Tuning a minibinder against a bacterial DUF2892 domain-containing protein

The starting design is a 63-residue minibinder with two helices joined by a short loop, both lying against a bacterial DUF2892 domain-containing protein. All structures and binding effects here are model predictions, and experiments might show something different.

Target: MNVIPNTVDRVPNHCSSKVNQRIRHQTEENLAHFGNASDAAIEQRLKELDEEWDIERSLEANAATISLIGLGLGAFVNRRFYALPAVVSGFLLQHALQGWCPPMPVMRRLGFRTQPEIEQERYALKAMRGDFDQLSQADSTTGNGRAATSLAATRR

Starting design: QYLVEHTRAAASIHNEHALRPVLRRIEVADEEDEEDVEEQVEAAELYRSFWDSIVDFVIAANQ

Predicted structure:
Amino acid sequence: MNVIPNTVDRVPNHCSSKVNQRIRHQTEENLAHFGNASDAAIEQRLKELDEEWDIERSLEANAATISLIGLGLGAFVNRRFYALPAVVSGFLLQHALQGWCPPMPVMRRLGFRTQPEIEQERYALKAMRGDFDQLSQADSTTGNGRAATSLAATRR
Amino acid sequence: QYLVEHTRAAASIHNEHALRPVLRRIEVADEEDEEDVEEQVEAAELYRSFWDSIVDFVIAANQ
């Protein structure tokens, strides 16, 4: 068991199989919704995915907000509120190193996804739109041309 | 006074971003997913209640 697991799997590895399967099912339903959609509708969904907060960003934002509130209360109401930023910082450190903290299971139930999970939907949508169709049919005579075309396709 | 205003703004931002996945789930969910959708709605209500409680607490602490 790794104390510092890899970045992609650390959060899902601490989640129940049911929660992970539910998130995967939700992604499949989202994609099925766009099976016959126009390219414009897919582009709209891609923009929504660009704005989606992954679970790590959300936990960071929650922790920072609660810490700032705790510091304000500690400075102006009661010094015992300084314990709040200290506890939150400890939870944040545990999450940064291990991918788990006490609030994480609740956030996963709410539907927050990891960045790799969001990217799975993004690239499935891009494939539906045909962004990668030219790569398999390219007439490029050099590997460098294929690399540049491949990178450009992910940037669209 | 500024703490209360910033706390309300932060709560609104956090609730808005937490709610988006739930609303999307409702739009695309099939009937067979109804139990899972209800569970997510309950989680969203708890999240909103948590931030509302924080705002109320900050208001009371500054009176």

The binder's two ends meet a hydrophobic stretch of the target, where binder L3, F50, W51 and F57 cover target residues including I66, L73 and F81. In the middle, binder H14 and Y47 hydrogen-bond to target N62, while binder H17, A18 and P21 lie along target loop residues W53, F112 and G111. Around its own loop, the binder faces a polar helix bearing target R22, H25, Q26 and E29. Each round makes one or more swaps in the running best, initially this design, and is judged against it. Swaps always name binder residues.

Round 1 tries H17Q in the first helix, where the histidine rests against target W53. Predicted affinity is essentially unchanged, and the swap is not kept. Glutamine lies against the same tryptophan, and binder A18 picks up target L110. The contact apparently does not require an aromatic ring from the binder.

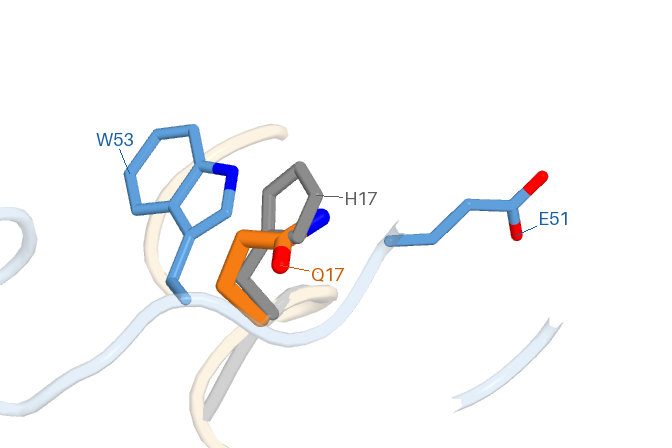
H17Q near target E51 and W53, with the old side chain gray, the new one orange and the target's residues blue. Dashes in these pictures mark polar contacts in a single prediction; a bond that most other predictions lack is treated as absent in the text.

Round 2 makes R25P, also in the first helix. The arginine packs against target Q26 and forms a salt bridge with target E29. The modelled interaction gets weaker, and the variant cannot be placed on the target with confidence. Proline has no charge to offer and lacks the backbone NH that helical hydrogen bonding needs, so either loss could be responsible.

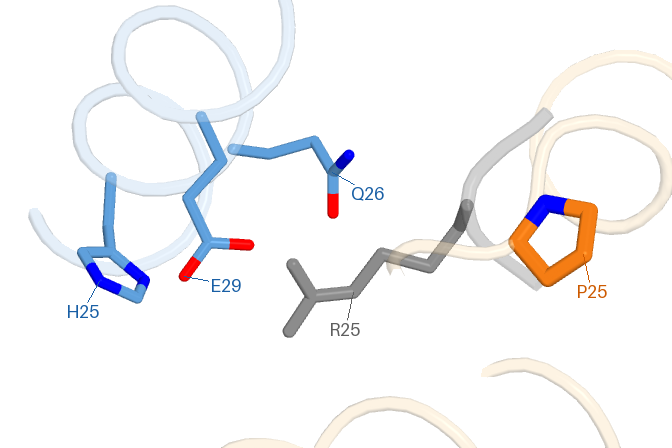
R25P beside target H25, Q26 and E29.

In round 3 the swap is D33G, near the start of the second helix. This aspartate hydrogen-bonds to target H25 but also sits near the like charge of target E29. Predicted affinity falls, leaving no dependable pose. Glycine removes the possible repulsion, but giving up the hydrogen bond and loosening the backbone probably cost more.

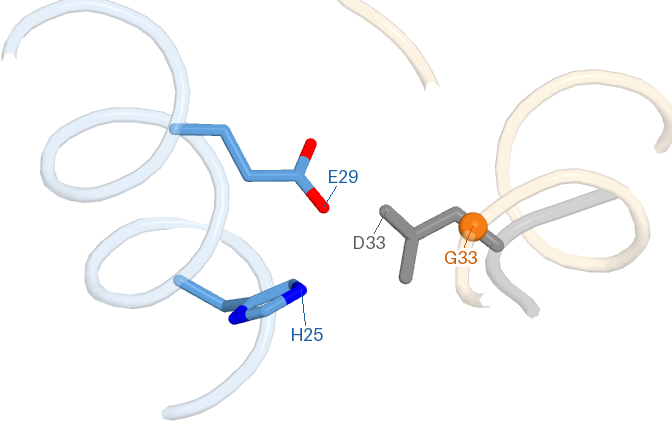
D33G with target H25 and E29.

Round 4 tests F57Y, late in the second helix, where phenylalanine contacts target L73 and F81. The modelled interaction is about as strong as before, so F57 stays. Tyrosine keeps target F81 but loses L73. Farther away, binder Q40 trades its hydrogen bond to target Q26 for contact with target L110, one of several shifts that seem to balance out.

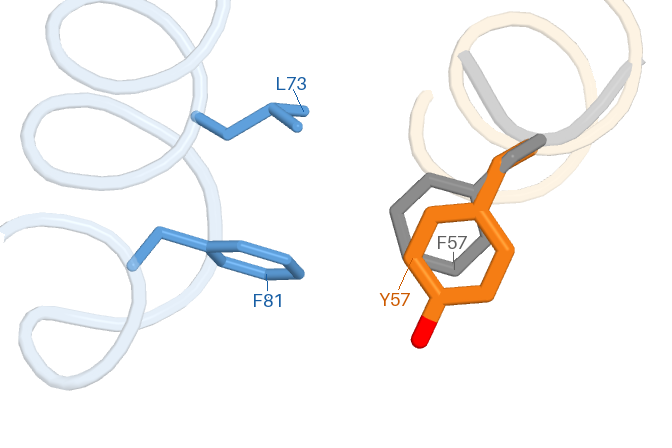
F57Y next to target L73 and F81.

Round 5 turns to D33E, lengthening the acid that bonds to target H25 near target E29. This is expected to reduce affinity, and the binding arrangement becomes uncertain. Since the charge is preserved, aspartate's particular reach may be what matters: an extra methylene could misplace the carboxylate, just as glycine removes it.

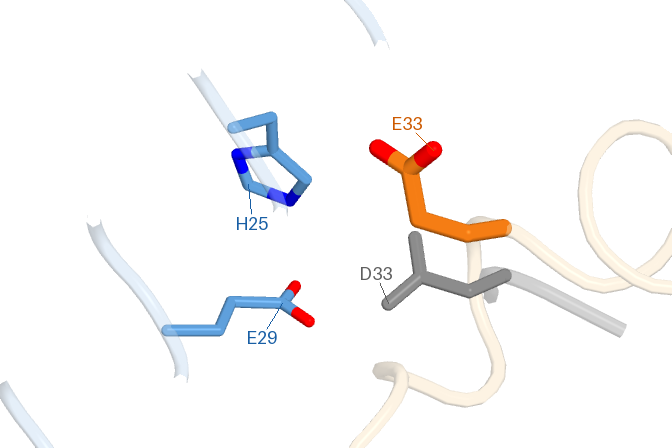
D33E alongside target H25 and E29.

Round 6 introduces E39V in the second helix, replacing a glutamate that forms a salt bridge with target R22. Predicted affinity holds roughly level, and the starting design remains the running best. Valine packs against that arginine instead, while binder A18 and Q40 gain target L110 and binder L46 gains target V106. The added packing may offset the loss of the salt bridge and of the hydrogen bond from binder Q40 to target Q26.

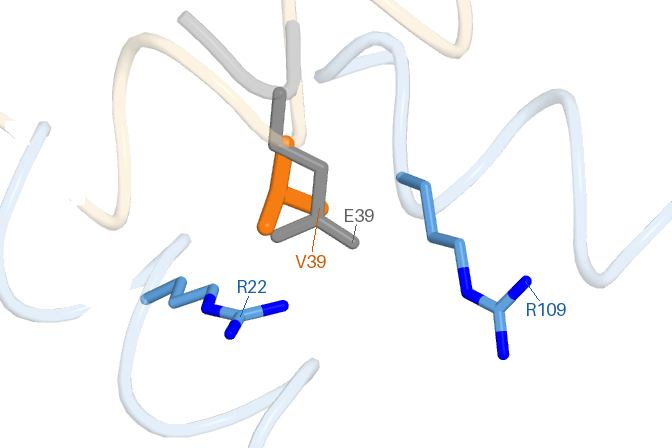
E39V near target R22 and R109.

Round 7 combines V22I, D33N and E39I. Binder V22, in the first helix, only grazes target L110, while D33 bonds to target H25 and E39 pairs with target R22. Together the swaps weaken the modelled interaction, and no reliable complex emerges. The result fits a preference for aspartate at binder position 33, but the blame cannot be assigned to one swap.

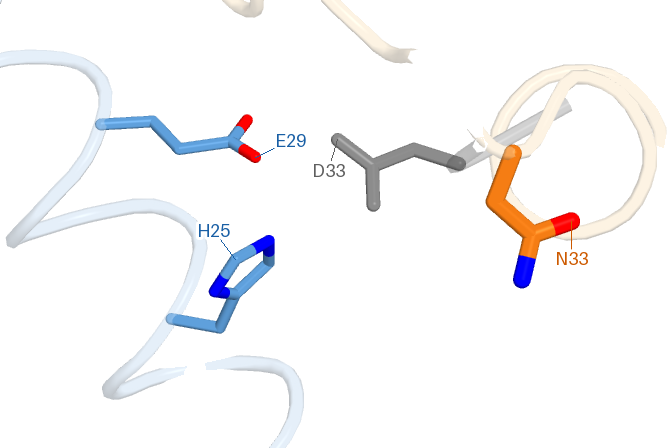
D33N, one of this round's swaps, with target H25 and E29.

Round 8 makes Y47F in the middle of the second helix. The tyrosine packs against target M107 and L110 and hydrogen-bonds to target N62. Predicted affinity drops, and the binder's placement is left in doubt. Phenylalanine differs only in lacking the hydroxyl, which suggests that the bond to the asparagine helps fix the ring in place.

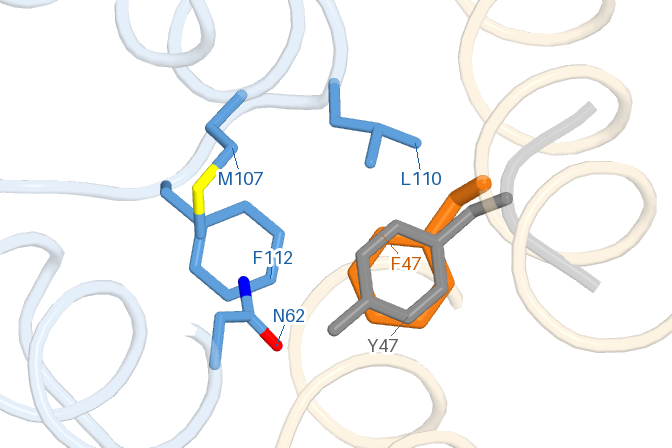
Y47F among target N62, M107, L110 and F112.

Round 9 brings together L3Q, E39Q and W51Y. Binder L3 touches target L73, E39 pairs with target R22, and W51 lies over target T65 and I66. The combination is expected to reduce affinity and yields no trustworthy pose. A polar glutamine and a smaller ring could both cover the hydrophobic surface less well, although neither is tested separately.

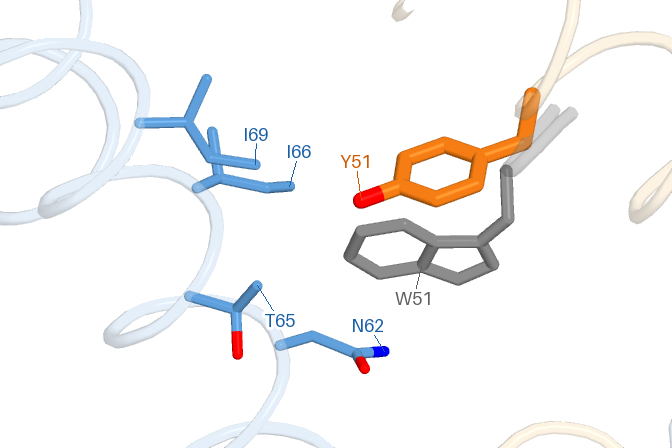
W51Y near target N62, T65, I66 and I69, with the variant overlaid on the earlier design's pose.

Round 10 takes E39Q alone, turning the acidic partner of target R22 into a neutral amide. The modelled interaction weakens, again without a well-defined complex, so this swap could account for the previous result by itself. Lost charge is not a full explanation, because valine is tolerated here. Perhaps valine's packing compensates in a way glutamine's does not, but the contacts cannot settle that.

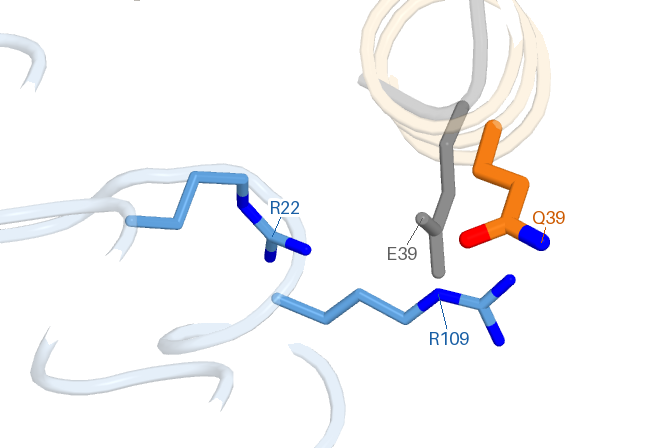
E39Q beside target R22 and R109.

Round 11 tries P21L in the first helix, where proline touches only target G111. Predicted affinity rises, and this variant becomes the running best. Leucine reaches target E52, L110, G111 and F112. Binder A18 and Q40 also gain target L110, and binder R24 forms a salt bridge with target E48 while leaving target F34. The larger hydrophobic side chain probably fills space beside the target's loops, and removing proline may also steady the helix.

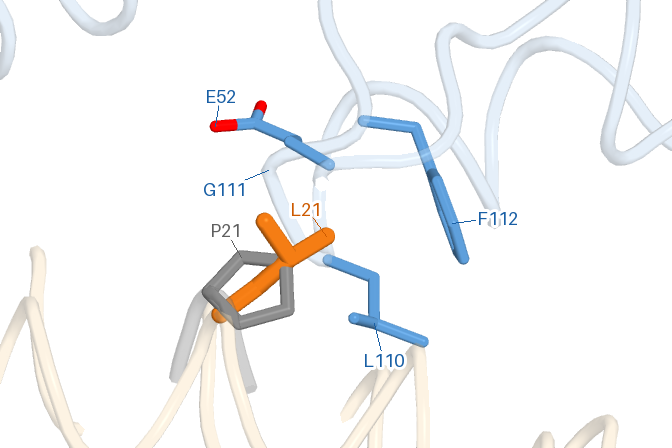
P21L among target E52, L110, G111 and F112.

With L21 in place, round 12 adds R25N, Q40Y and V58W. Binder R25 contacts target Q26 and E29, Q40 packs against target L110 and hydrogen-bonds to its backbone, and V58, late in the second helix, just brushes target I69. Predicted affinity falls sharply, and no convincing pose remains. Lost polar contacts and crowding by the new rings are both plausible causes, but they cannot be separated.

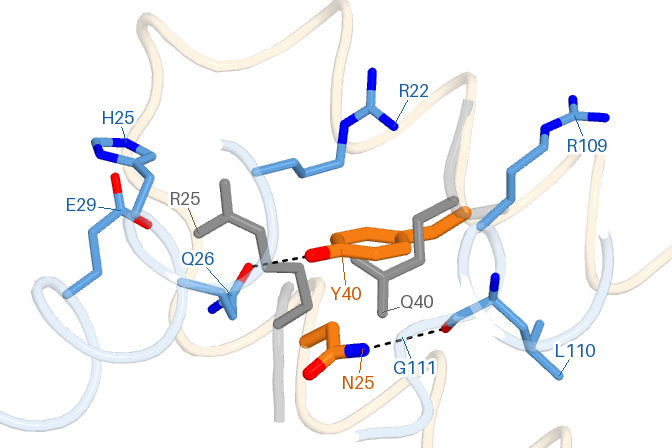
Q40Y and R25N with target R22, H25, Q26, E29 and R109 to G111.

Round 13 groups E39D, A44N and Y47T along the second helix. Binder E39 pairs with target R22, A44 sits against target L110, and Y47 bonds to target N62 while contacting target M107, L110 and F112. The modelled interaction gets much weaker, with the binder's position unresolved. Threonine cannot match tyrosine's reach or bulk, in keeping with round 8, though the shorter acid and the polar replacement for alanine may contribute too.

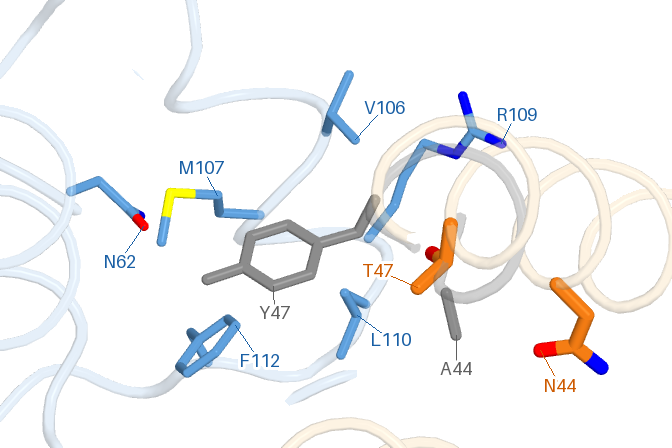
Y47T and A44N, overlaid on the earlier design's pose, near target N62, V106, M107, R109, L110 and F112.

Round 14 applies H14L, H17Q and L46F. Binder H14 packs against target A61 and N62 and hydrogen-bonds to target N62 and T65. Binder H17 now both bonds to and packs against target W53, and L46, in the second helix, touches target V106. The set is expected to enhance affinity, and all three swaps enter the running best.

Binder L14 gives up the hydrogen bonds but adds target W53 to A61 and N62. Binder Q17 contacts target W53 and F112, and F46 stays on target V106. Elsewhere, binder L3 gains target G72 and binder A10 gains target T65, while a few contacts lapse, including the salt bridge to target E48. Better hydrophobic packing is a reasonable inference, but no single swap earns the credit, and H17Q alone made little difference in round 1.

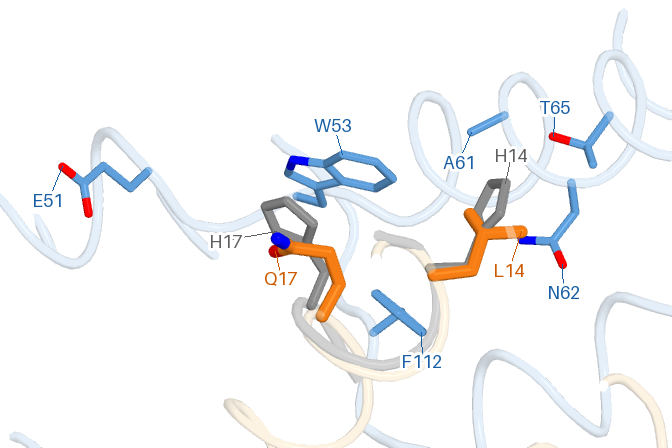
H14L and H17Q with target E51, W53, A61, N62, T65 and F112.

Round 15 tests D30G in the binder's loop, where the aspartate lies near the like charge of target E29. There is no appreciable change in predicted affinity, and D30 is retained. Glycine scarcely reaches the glutamate, and binder A18 regains target F112. However, binder E32 now sits close to target E29, so one repulsion may simply replace another.

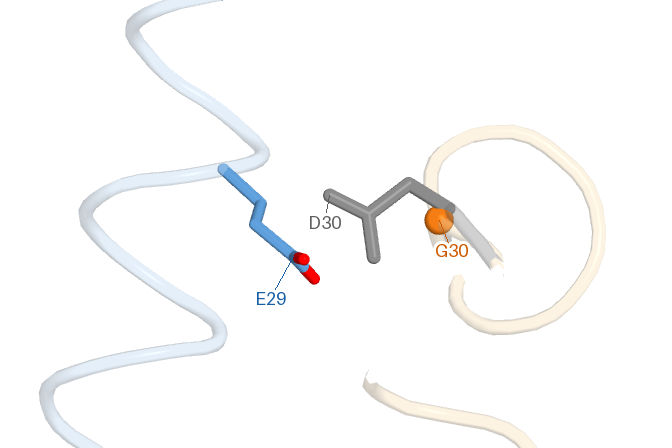
D30G beside target E29.

Round 16 makes Q1N at the binder's N-terminus, where glutamine has no lasting contact with the target. Predicted affinity rises substantially, making this the new running best. Asparagine has no lasting contact either, and the only gain is binder A18 against target F112, which also appears in round 15 without benefit. The contacts do not explain the result. Asparagine often caps the start of a helix, so an effect on the binder's own structure is possible.

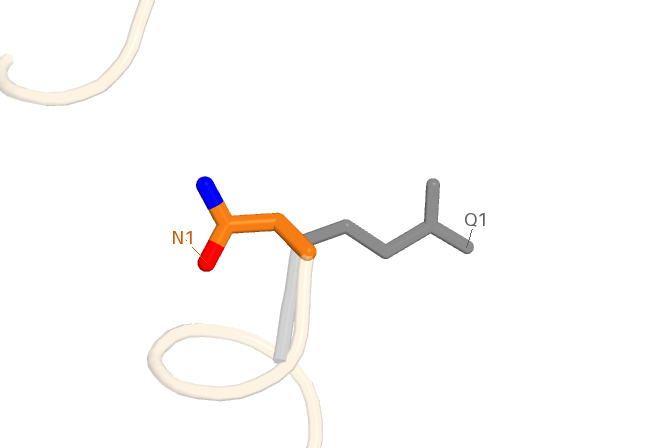
Q1N, with no target residue close enough to be drawn.

Round 17 combines L3V, D36E and Q40A. Binder L3 contacts target G72 and L73, and D36, in the second helix, forms a salt bridge with target R22. Binder Q40 hydrogen-bonds to target Q26 and the backbone of target L110, against which it also packs. The modelled interaction becomes weaker. Valine and alanine make only glancing contacts, and E36 touches target R22 without the salt bridge. Binder R25 also trades its salt bridge to target E29 for a hydrogen bond to target Q26. Any of these losses could contribute.

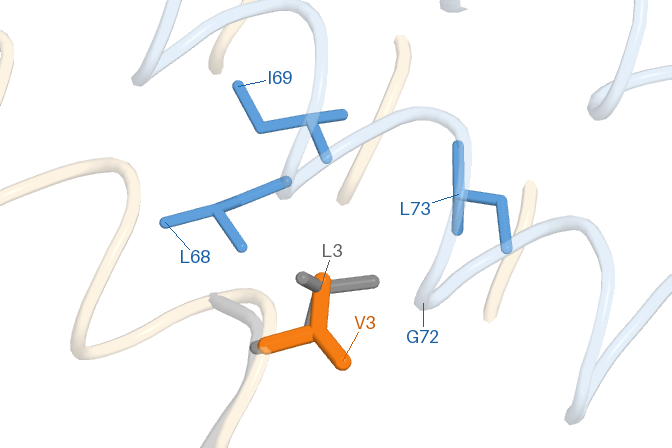
L3V near target L68, I69, G72 and L73.

Round 18 tries Q40F by itself, replacing the glutamine that links target Q26 and L110. The swap is expected to reduce affinity. Phenylalanine packs against target Q26, L110 and G111 but makes none of the hydrogen bonds, and binder Q17 loses target F112. Extra bulk seems a poor substitute for the amide, a reading consistent with the groups containing tyrosine or alanine here.

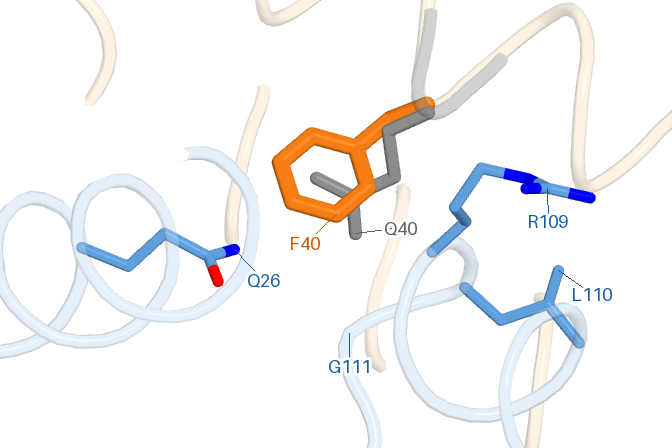
Q40F among target Q26, R109, L110 and G111.

Round 19 reverses a charge with E42K in the second helix, where glutamate only skims target R109. Predicted affinity hardly moves, and the swap is not adopted. Lysine finds no regular partner on the target, and binder A18 loses target F112. The position is probably too peripheral for its charge to matter much.

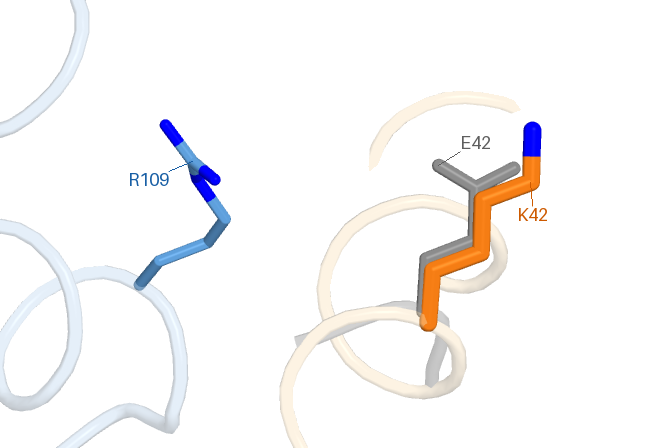
E42K near target R109.

The overall best is the design from round 16, carrying Q1N, H14L, H17Q, P21L and L46F. Its predicted affinity is far higher than that of the starting design, and its interface is modelled with confidence.

Final design: NYLVEHTRAAASILNEQALRLVLRRIEVADEEDEEDVEEQVEAAEFYRSFWDSIVDFVIAANQ

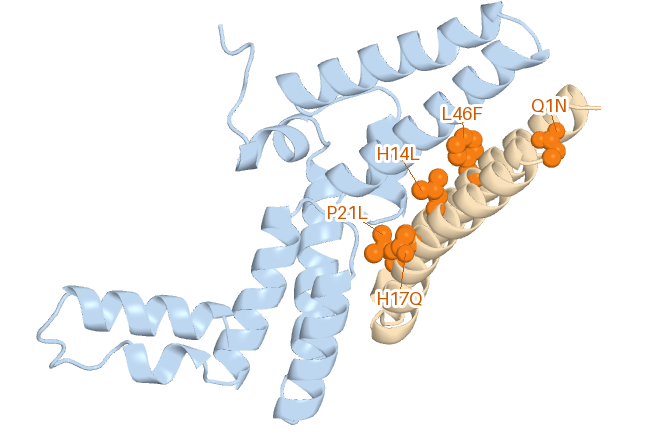
The whole final complex, with the target pale blue, the binder pale orange and the side chains that differ from the start as orange spheres.

For this target, the predictions favor broad hydrophobic coverage held in place by well-positioned polar groups. Leucine at binder position 21 suits the loops around target E52, G111 and F112. Binder L14, Q17 and F46 are favored as a set, covering target W53, F112 and V106. Binder L3, F50, W51 and F57 cover the stretch from target T65 to F81, and large hydrophobic side chains look the safest choice there, though F50 is untested and position 57 tolerates tyrosine. Asparagine is favored at binder position 1 for reasons the interface does not reveal.

Among the polar contacts, the predictions favor tyrosine at binder position 47 for target N62, glutamine at 40 for target Q26 and the L110 backbone, and aspartate at 33 for target H25. Binder R25 faces target E29, and binder D36 and E39 face target R22, with valine a tolerated alternative at 39. They argue against proline at binder positions 21 and 25, glutamine at 39, a shorter or longer residue at 33, and trading the hydrogen-bonding groups at 40 or 47 for a plain aromatic ring.